# Side-chain swaps in a nanobody against a Clostridium DUF1617 protein

The target is a DUF1617 family protein from Clostridium: MKITNRELQSKVQVLGMLSNKQLPVKVSYAIAKNINSINKELKIFETEKMKIIKEYAIKDEHGEPKIKDNKFVFIEGKEEECDKKYNELLDIEVDLDVRGINIDELLNSNVNFTPGELMELDFMILE

Starting nanobody, numbered sequentially rather than by an antibody scheme: DVQLVESGGGLVQPGGSLRLSCAASGFINVLLEMGWFRQAPGKEREFIGAIDILIGYKFYAVSVKGRFTISRDNSKNTLYLQMNSLRPEDTAVYYCAAGLRFSVPDSGWDYWGQGTLVTVSS

Computed backbone of the complex, before any changes:
């Protein structure tokens, strides 16, 4: 399926929250496979994100991006350009290989989901 | 489920060194970041530093940079905090934390340990 890097971050968060639930073996296996696929793509995203930060951040005495008050310090006047590149990276679509589950396997699990959790899980539900 | 257990706290003299450990167990594949926080009596919890699990990039608070080092053993699912040149103001309960999202140091943290006490005193 096609999915943006922005969407990947929210989906791995929801799948991680499900790790606190007792799930059927088939559902748990599919979640684990999808987490691995998502993390593979997120590794690429984080690598490219750090390249952008290193391009626009002021460097400390060790040549690393400077952090003050728990935030990167950017070259004066470059923050908007950095934000533009970062949002372009977030909006890149990737092809994610998704392991699907039958919705009945999920509904029969005695697990309660919020509407937000169900929306985030839709990407891996088969009819 | 993710569980974090800290160890290695204790009493140390000023100028000394101490190494803290945080063992992570459970569904650790969902973790994207691990880090250290501390809380002295009567103060708010303070960020110390973190590591991005996927790419290994490290972040440090200004107050500890150059004195504290974060590392992670890929094979043991264990986060370390090496603390050197300790000062009385480093006295605090030290907490391990882990998150489900990549953070720029100020994002939310989803899992917390119970803490380990570090006392720096003569």
């Amino acid at each position: 399926m096609k999915i943006t890097n922005r969407e990947l971050q929210s989906k791995v968060q929801v799948l991680g929250m499900l790790s606190n639930k007792q799930l059927p073996v088939k559902v748990s296996y599919a979640i684990a496979k999808n987490i691995n696929s998502i993390n593979k793509e997120l590794k690429i995203f984080e690598t490219e994100k750090m390249k952008i930060i290193k391009e626009y951040a002021i460097k400390d005495e060790h040549g690393e991006p400077k952090i003050k008050d728990n935030k990167f310090v950017f070259i004066e006047g470059k923050e908007e350009e950095c934000d533009k590149k970062y949002n372009e990276l977030l909006d890149i679509e990737v092809d994610l290989d998704v392991r699907g589950i039958n919705i009945d396997e999920l509904l029969n699990s005695n697990v309660n989901f919020t509407p937000g959790e169900l929306m985030e899980l839709d990407f891996m539900i088969l009819e | 489920d993710v569980q974090l257990v800290e160890s290695g706290g204790g009493l140390v003299q000023p100028g000394g060194s101490l190494r803290l450990s945080c063992a992570a167990s459970g569904f650790i594949n969902v973790l994207l970041e691990m880090g250290w926080f501390r809380q002295a009596p009567g103060k708010e919890r303070e960020f110390i530093g973190a590591i991005d699990i996927l790419i290994g990039y490290k972040f440090y608070a200004v107050s500890v940079k150059g004195r504290f080092t974060i590392s992670r053993d890929n094979s043991k699912n264990t986060l370390y905090l090496q603390m050197n040149s300790l000062r009385p103001e480093d006295t605090a309960v030290y907490y391990c934390a882990a998150g489900l999202r990549f953070s720029v140091p100020d994002s939310g943290w989803d899992y917390w340990g119970q803490g380990t006490l570090v006392t720096v005193s003569s």

Nothing here has been assayed; all structures and effects on binding are a model's predictions.

## Tyr57 to Met

Is the nanobody expected to keep, gain or lose binding with Tyr57 to Met?

It is likely to lose binding. In CDR2, Tyr57 rests against target Met50 and Lys54 and hydrogen-bonds to target Glu64. Methionine lacks both ring and hydroxyl, which may be why the mutant has no reliable pose. The starting design remains the incumbent.

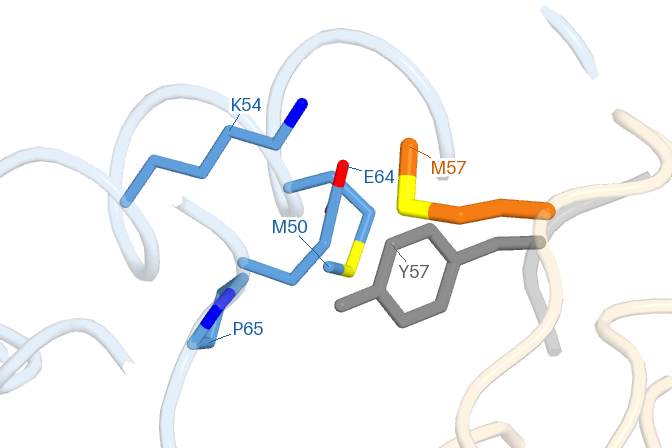
Tyr57 to Met, with the old side chain gray, the new one orange, and target Met50, Lys54 and Glu64 blue. Throughout, dashed lines are the polar contacts of just the one model drawn; the description keeps to bonds found in a majority of the models.

## Tyr57 to Asn, Arg101 to Gln

Do these swaps improve predicted binding?

No, it gets worse, and the model cannot settle on a complex. Asparagine may be too short to replace tyrosine, while the CDR3 swap removes an arginine that hydrogen-bonds to target Gln13. Either could be responsible.

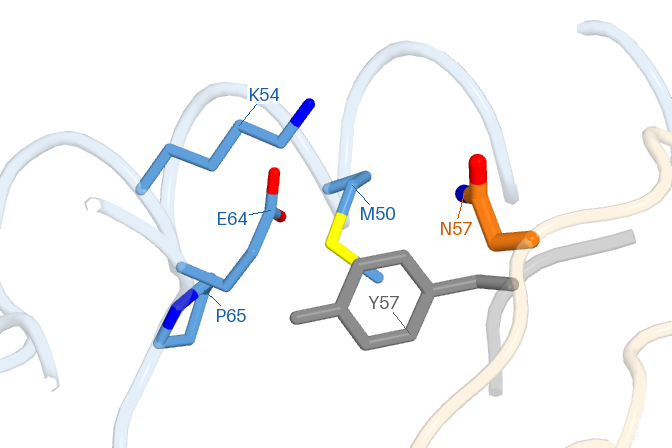
Tyr57 to Asn beside target Met50, Lys54 and Glu64.

## Leu54 to Pro, Tyr57 to Gly, Phe59 to Leu

True or false: this mutant is predicted to outperform the incumbent.

False, it falls far short, with no dependable pose. In the incumbent, Leu54 lies against target Asn39, Leu42 and Lys43, and Phe59 against target Ile67 and Phe72. Shrinking three CDR2 side chains probably strips away packing, and proline and glycine may also distort the loop.

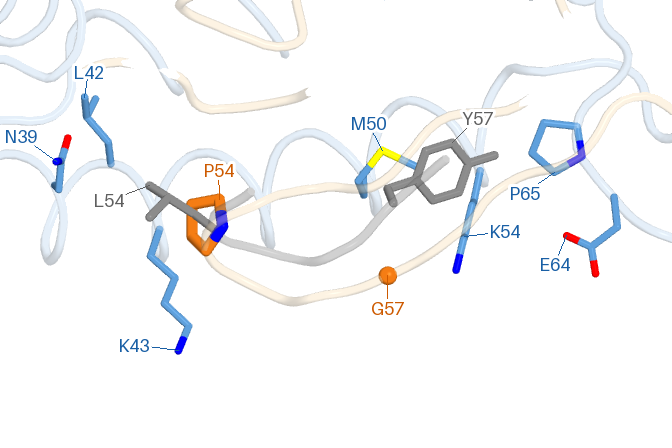
Leu54 to Pro and Tyr57 to Gly near target Asn39, Leu42, Lys43, Met50 and Lys54.

## Tyr57 to Arg

Does Tyr57 to Arg weaken modelled binding?

Yes, it does. Arginine could in principle pair with target Glu64, but no trustworthy pose emerges. Repulsion from the target's nearby Lys54 is one plausible cause.

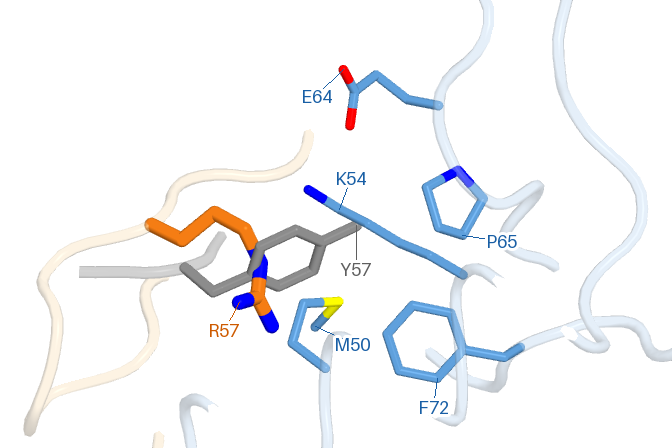
Tyr57 to Arg among target Met50, Lys54, Glu64 and Phe72.

## Phe27 to Tyr, Val30 to Tyr, Tyr57 to Ile

Relative to the incumbent, is this mutant a tighter or a looser predicted binder?

Much looser, and its placement is uncertain. In the incumbent's CDR1, Phe27 touches target Ser19, and Val30 fits against target Gly16 and Ile35, where tyrosine may be too bulky. Ile57 also lacks the hydroxyl that bonds to target Glu64.

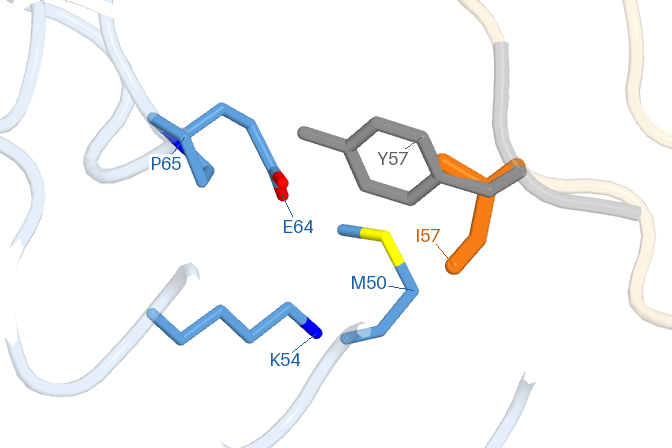
Tyr57 to Ile, overlaid on the earlier pose, with target Met50, Lys54 and Glu64.

## Asn29 to Ser, Val30 to Met, Tyr111 to Lys

Should we expect this mutant to keep, gain or lose binding?

A loss is expected. The incumbent's Asn29 makes a backbone hydrogen bond to target Asn39, while its Tyr111 only grazes target Asn20. A larger residue at position 30 may again crowd the target, but without a firm pose the cause stays open.

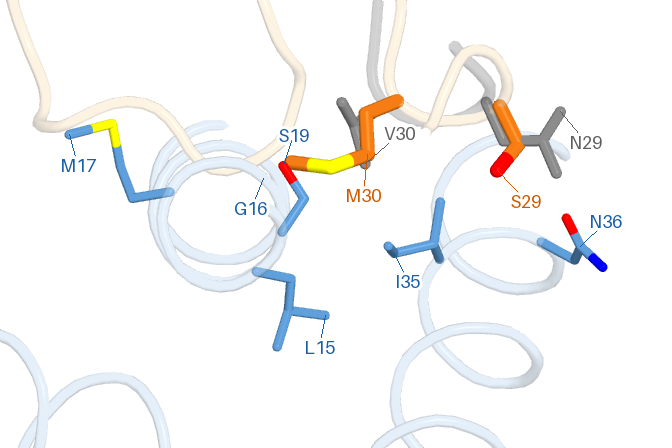
Val30 to Met and Asn29 to Ser, overlaid on the earlier pose, with target Gly16, Ser19 and Ile35.

## Arg101 to His

Does Arg101 to His make the nanobody bind better in the model?

Yes, predicted binding goes up, and this mutant becomes the incumbent. Histidine keeps the hydrogen bond to target Gln13 and also packs against it, suggesting that a compact polar ring suits this helix. Elsewhere, binder Leu32 now meets target Leu42, and target Ile67 gains packing from binder Pro105 and a backbone hydrogen bond with binder Val62.

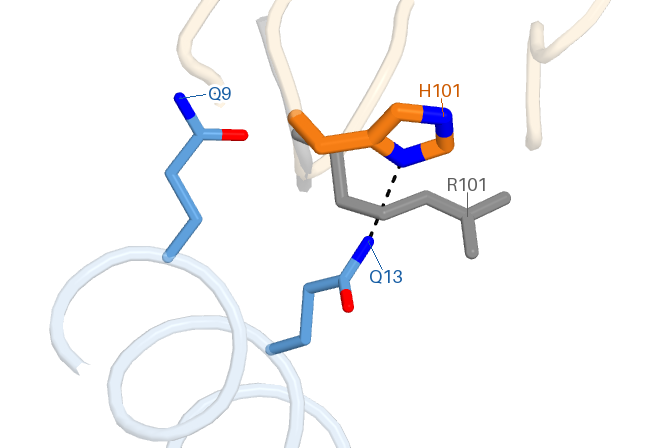
Arg101 to His beside target Gln9 and Gln13.

## Tyr57 to Lys, Pro105 to Arg

True or false: this pair would beat the incumbent in computed binding.

False, it does far worse and yields no convincing complex. Binder Pro105 nestles against the target's loop residues Ile67, Asn70, Lys71 and Phe72. Arginine may be too large there, and both swaps put positive charge near target lysines.

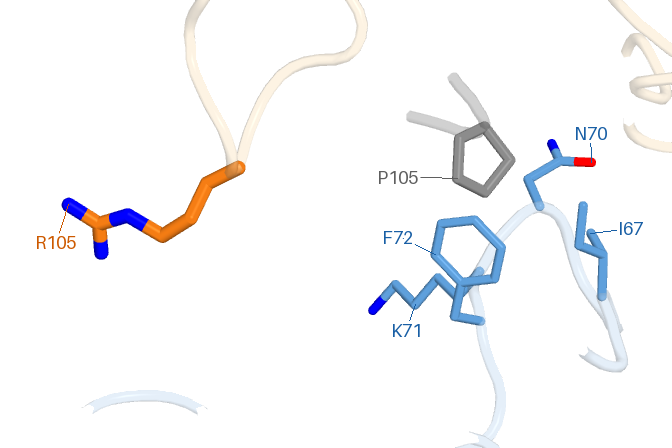
Pro105 to Arg, overlaid on the earlier pose, with target Ile67, Asn70, Lys71 and Phe72.

## Leu32 to Thr, Asp52 to Asn, Tyr57 to Glu

Do these swaps make the nanobody a weaker predicted binder?

No, a stronger one, and all three carry forward. Binder Asp52 sits near the like-charged target Glu46, whereas neutral Asn52 hydrogen-bonds to it. Thr32 packs against that same glutamate instead of target Leu42. Glu57 trades tyrosine's contacts for a salt bridge with target Lys54, so a ring is not essential there.

Better charge matching is a likely explanation, although no swap is tested alone. Among other shifts, binder Lys65 gains a salt bridge with target Glu64, while binder Phe59 and Val62 let go of target Ile67.

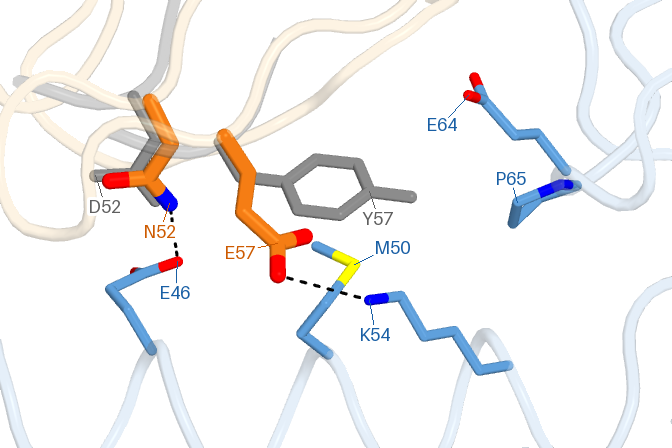
Tyr57 to Glu and Asp52 to Asn with target Glu46, Met50, Lys54 and Glu64.

## Leu100 to Phe, Pro105 to Ala

Is this mutant's modelled binding tighter or looser than the incumbent's?

Tighter, so both swaps stay. Phe100 lies against target Gln13 as leucine does, perhaps offering a broader face. Ala105 gives up proline's loop packing and only brushes target Asn70, yet binder Phe59 and Val62 regain target Ile67. This mutant alone cannot apportion the credit.

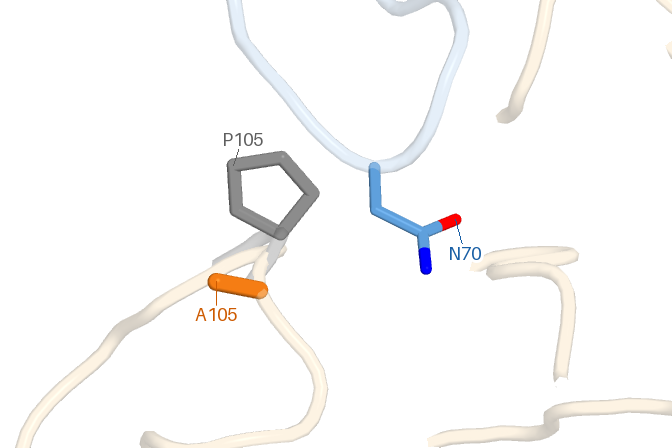
Pro105 to Ala near target Asn70, with the old binder overlaid on the new pose.

## Ile55 to Lys, Phe100 to Asn, Phe102 to Gln

Is binding expected to hold, rise or fall with these swaps?

It is expected to fall sharply, and no pose is reliable. In the incumbent, Ile55 contacts target Glu46, Thr47 and Met50, Phe100 covers target Gln13, and Phe102 presses on target Met50 and Phe72. Making all three polar probably sacrifices much of that packing.

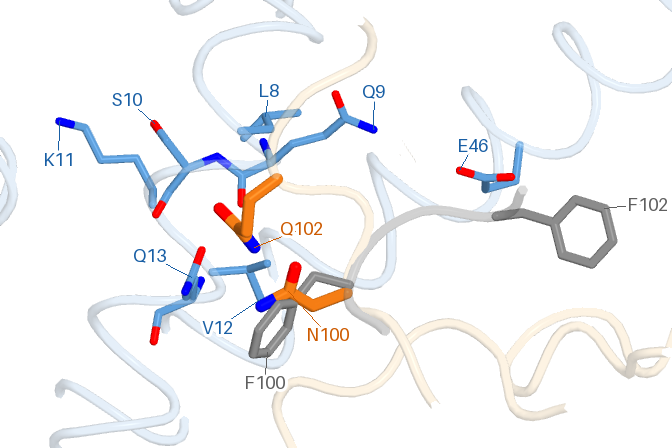
Phe102 to Gln and Phe100 to Asn, overlaid on the earlier pose, with target Gln9, Val12, Gln13 and Glu46.

## Asn29 to Leu, Leu54 to Trp

Does this pair improve computed binding?

No, it becomes far worse, leaving the complex uncertain. Tryptophan may overfill the space that binder Leu54 occupies against target Asn39, Leu42 and Lys43. Leu29 could also disturb the backbone hydrogen bond to target Asn39.

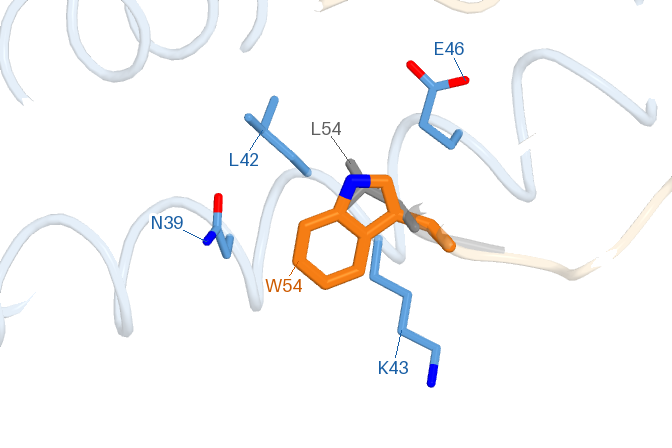
Leu54 to Trp beside target Asn39, Leu42, Lys43 and Glu46.

## Ile53 to Leu, Gly56 to Glu, Lys58 to Thr

True or false: this mutant is predicted to bind better than the incumbent.

True, and it takes over as incumbent. None of these CDR2 positions touches the target consistently, before or after. Binder His101 gains a hydrogen bond to target Gln9, while binder Phe59 loses target Ile67 and Phe72. The contacts do not clearly explain the gain.

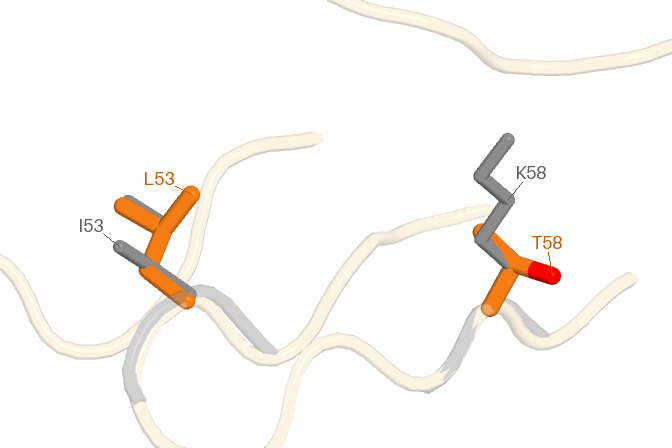
Lys58 to Thr and Ile53 to Leu, with no target residue near enough to draw.

## Phe100 to Leu

Does restoring leucine at position 100 weaken predicted binding?

Yes, so Phe100 stays. Both side chains touch target Gln13, but this lone swap shows a preference for phenylalanine, possibly for its flat surface. With leucine, binder Phe27 shifts from target Met17 and Asn20 to Ser19 and Ile35, and binder Arg45 loses a backbone hydrogen bond to target Asn70.

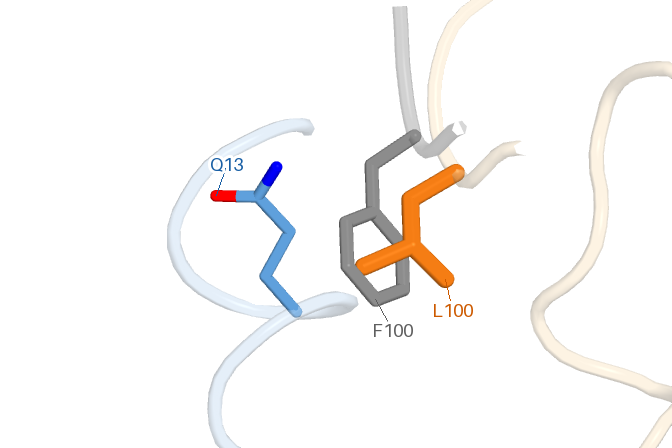
Phe100 to Leu beside target Gln13.

## Asn29 to Ser, Asn52 to Pro

Compared with the incumbent, is this a tighter or a looser binder in the model?

Looser, so neither swap is kept. Ser29 only skims target Asn39, losing the backbone hydrogen bond, and Pro52 loses the hydrogen bond to target Glu46. Either loss could matter, as could the accompanying shift in CDR1 packing.

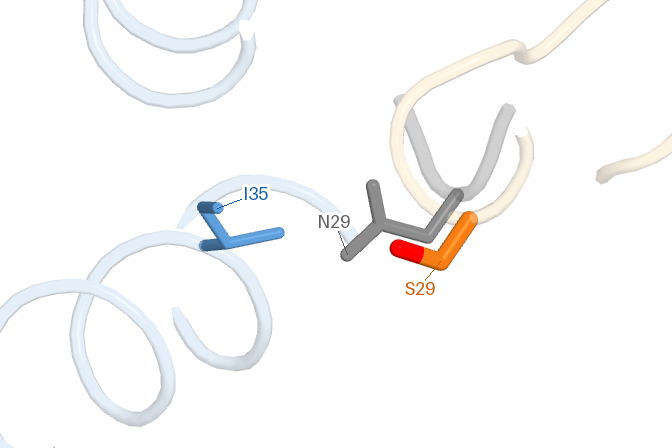
Asn29 to Ser near target Ile35.

## Phe27 to Leu, Asn52 to Ser, Phe102 to Gly

Would you expect this mutant to keep, gain or lose binding?

It is predicted to lose a great deal, with no settled pose. The incumbent's Phe27 covers target Gly16, Met17 and Asn20, and its Asn52 bonds to target Glu46; smaller residues may not reach. Gly102 has no side chain to lay against target Met50 and Phe72.

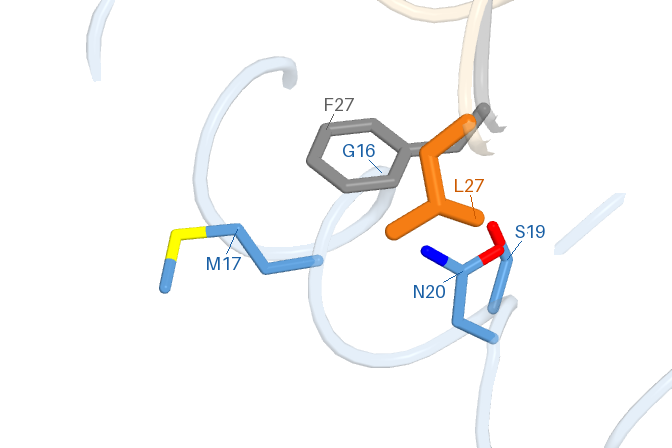
Phe27 to Leu, overlaid on the earlier pose, with target Gly16, Met17, Ser19 and Asn20.

## What the target wants

The last incumbent is the best design overall, with a confidently modelled interface and far better predicted binding than the start. It carries Leu32 to Thr, Asp52 to Asn, Ile53 to Leu, Gly56 to Glu, Tyr57 to Glu, Lys58 to Thr, Leu100 to Phe, Arg101 to His and Pro105 to Ala.

Its sequence: DVQLVESGGGLVQPGGSLRLSCAASGFINVLTEMGWFRQAPGKEREFIGAINLLIEETFYAVSVKGRFTISRDNSKNTLYLQMNSLRPEDTAVYYCAAGFHFSVADSGWDYWGQGTLVTVSS

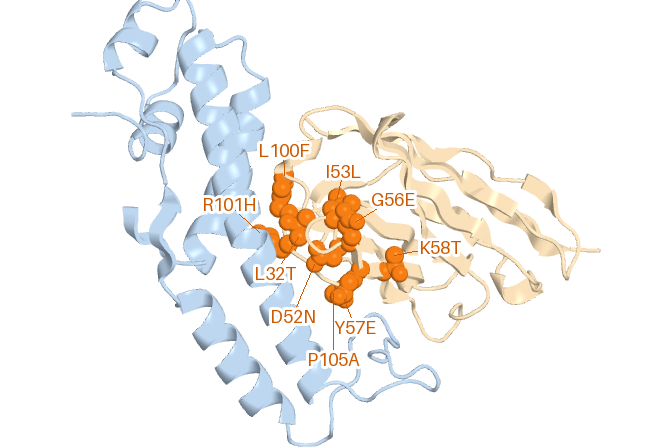
The final complex, with the target pale blue, the binder pale orange and changed side chains as orange spheres.

The predictions favor rings at binder positions 100 and 101, with phenylalanine against target Gln13 and histidine hydrogen-bonding to target Gln9. Single swaps support both residues. Grouped swaps favor neutral polar Thr32 and Asn52 facing target Glu46, and acidic Glu57 facing target Lys54.

They also favor keeping the binder's hydrophobic contacts: Phe27 and compact Val30 near target Gly16, Leu54 and Ile55 along the target helix from Asn39 to Met50, and Phe102 and Val104 against target Phe72. Binder Asn29, Arg45, Phe47 and Val62 add backbone hydrogen bonds, and binder Lys65 pairs with target Asp60 and Glu64.

The predictions disfavor methionine or positive charge at binder position 57. Less certainly, because those swaps come in groups, they argue against extra bulk at 30, 54 or 105, proline at 52 or 54, and polar or tiny replacements for the hydrophobic anchors.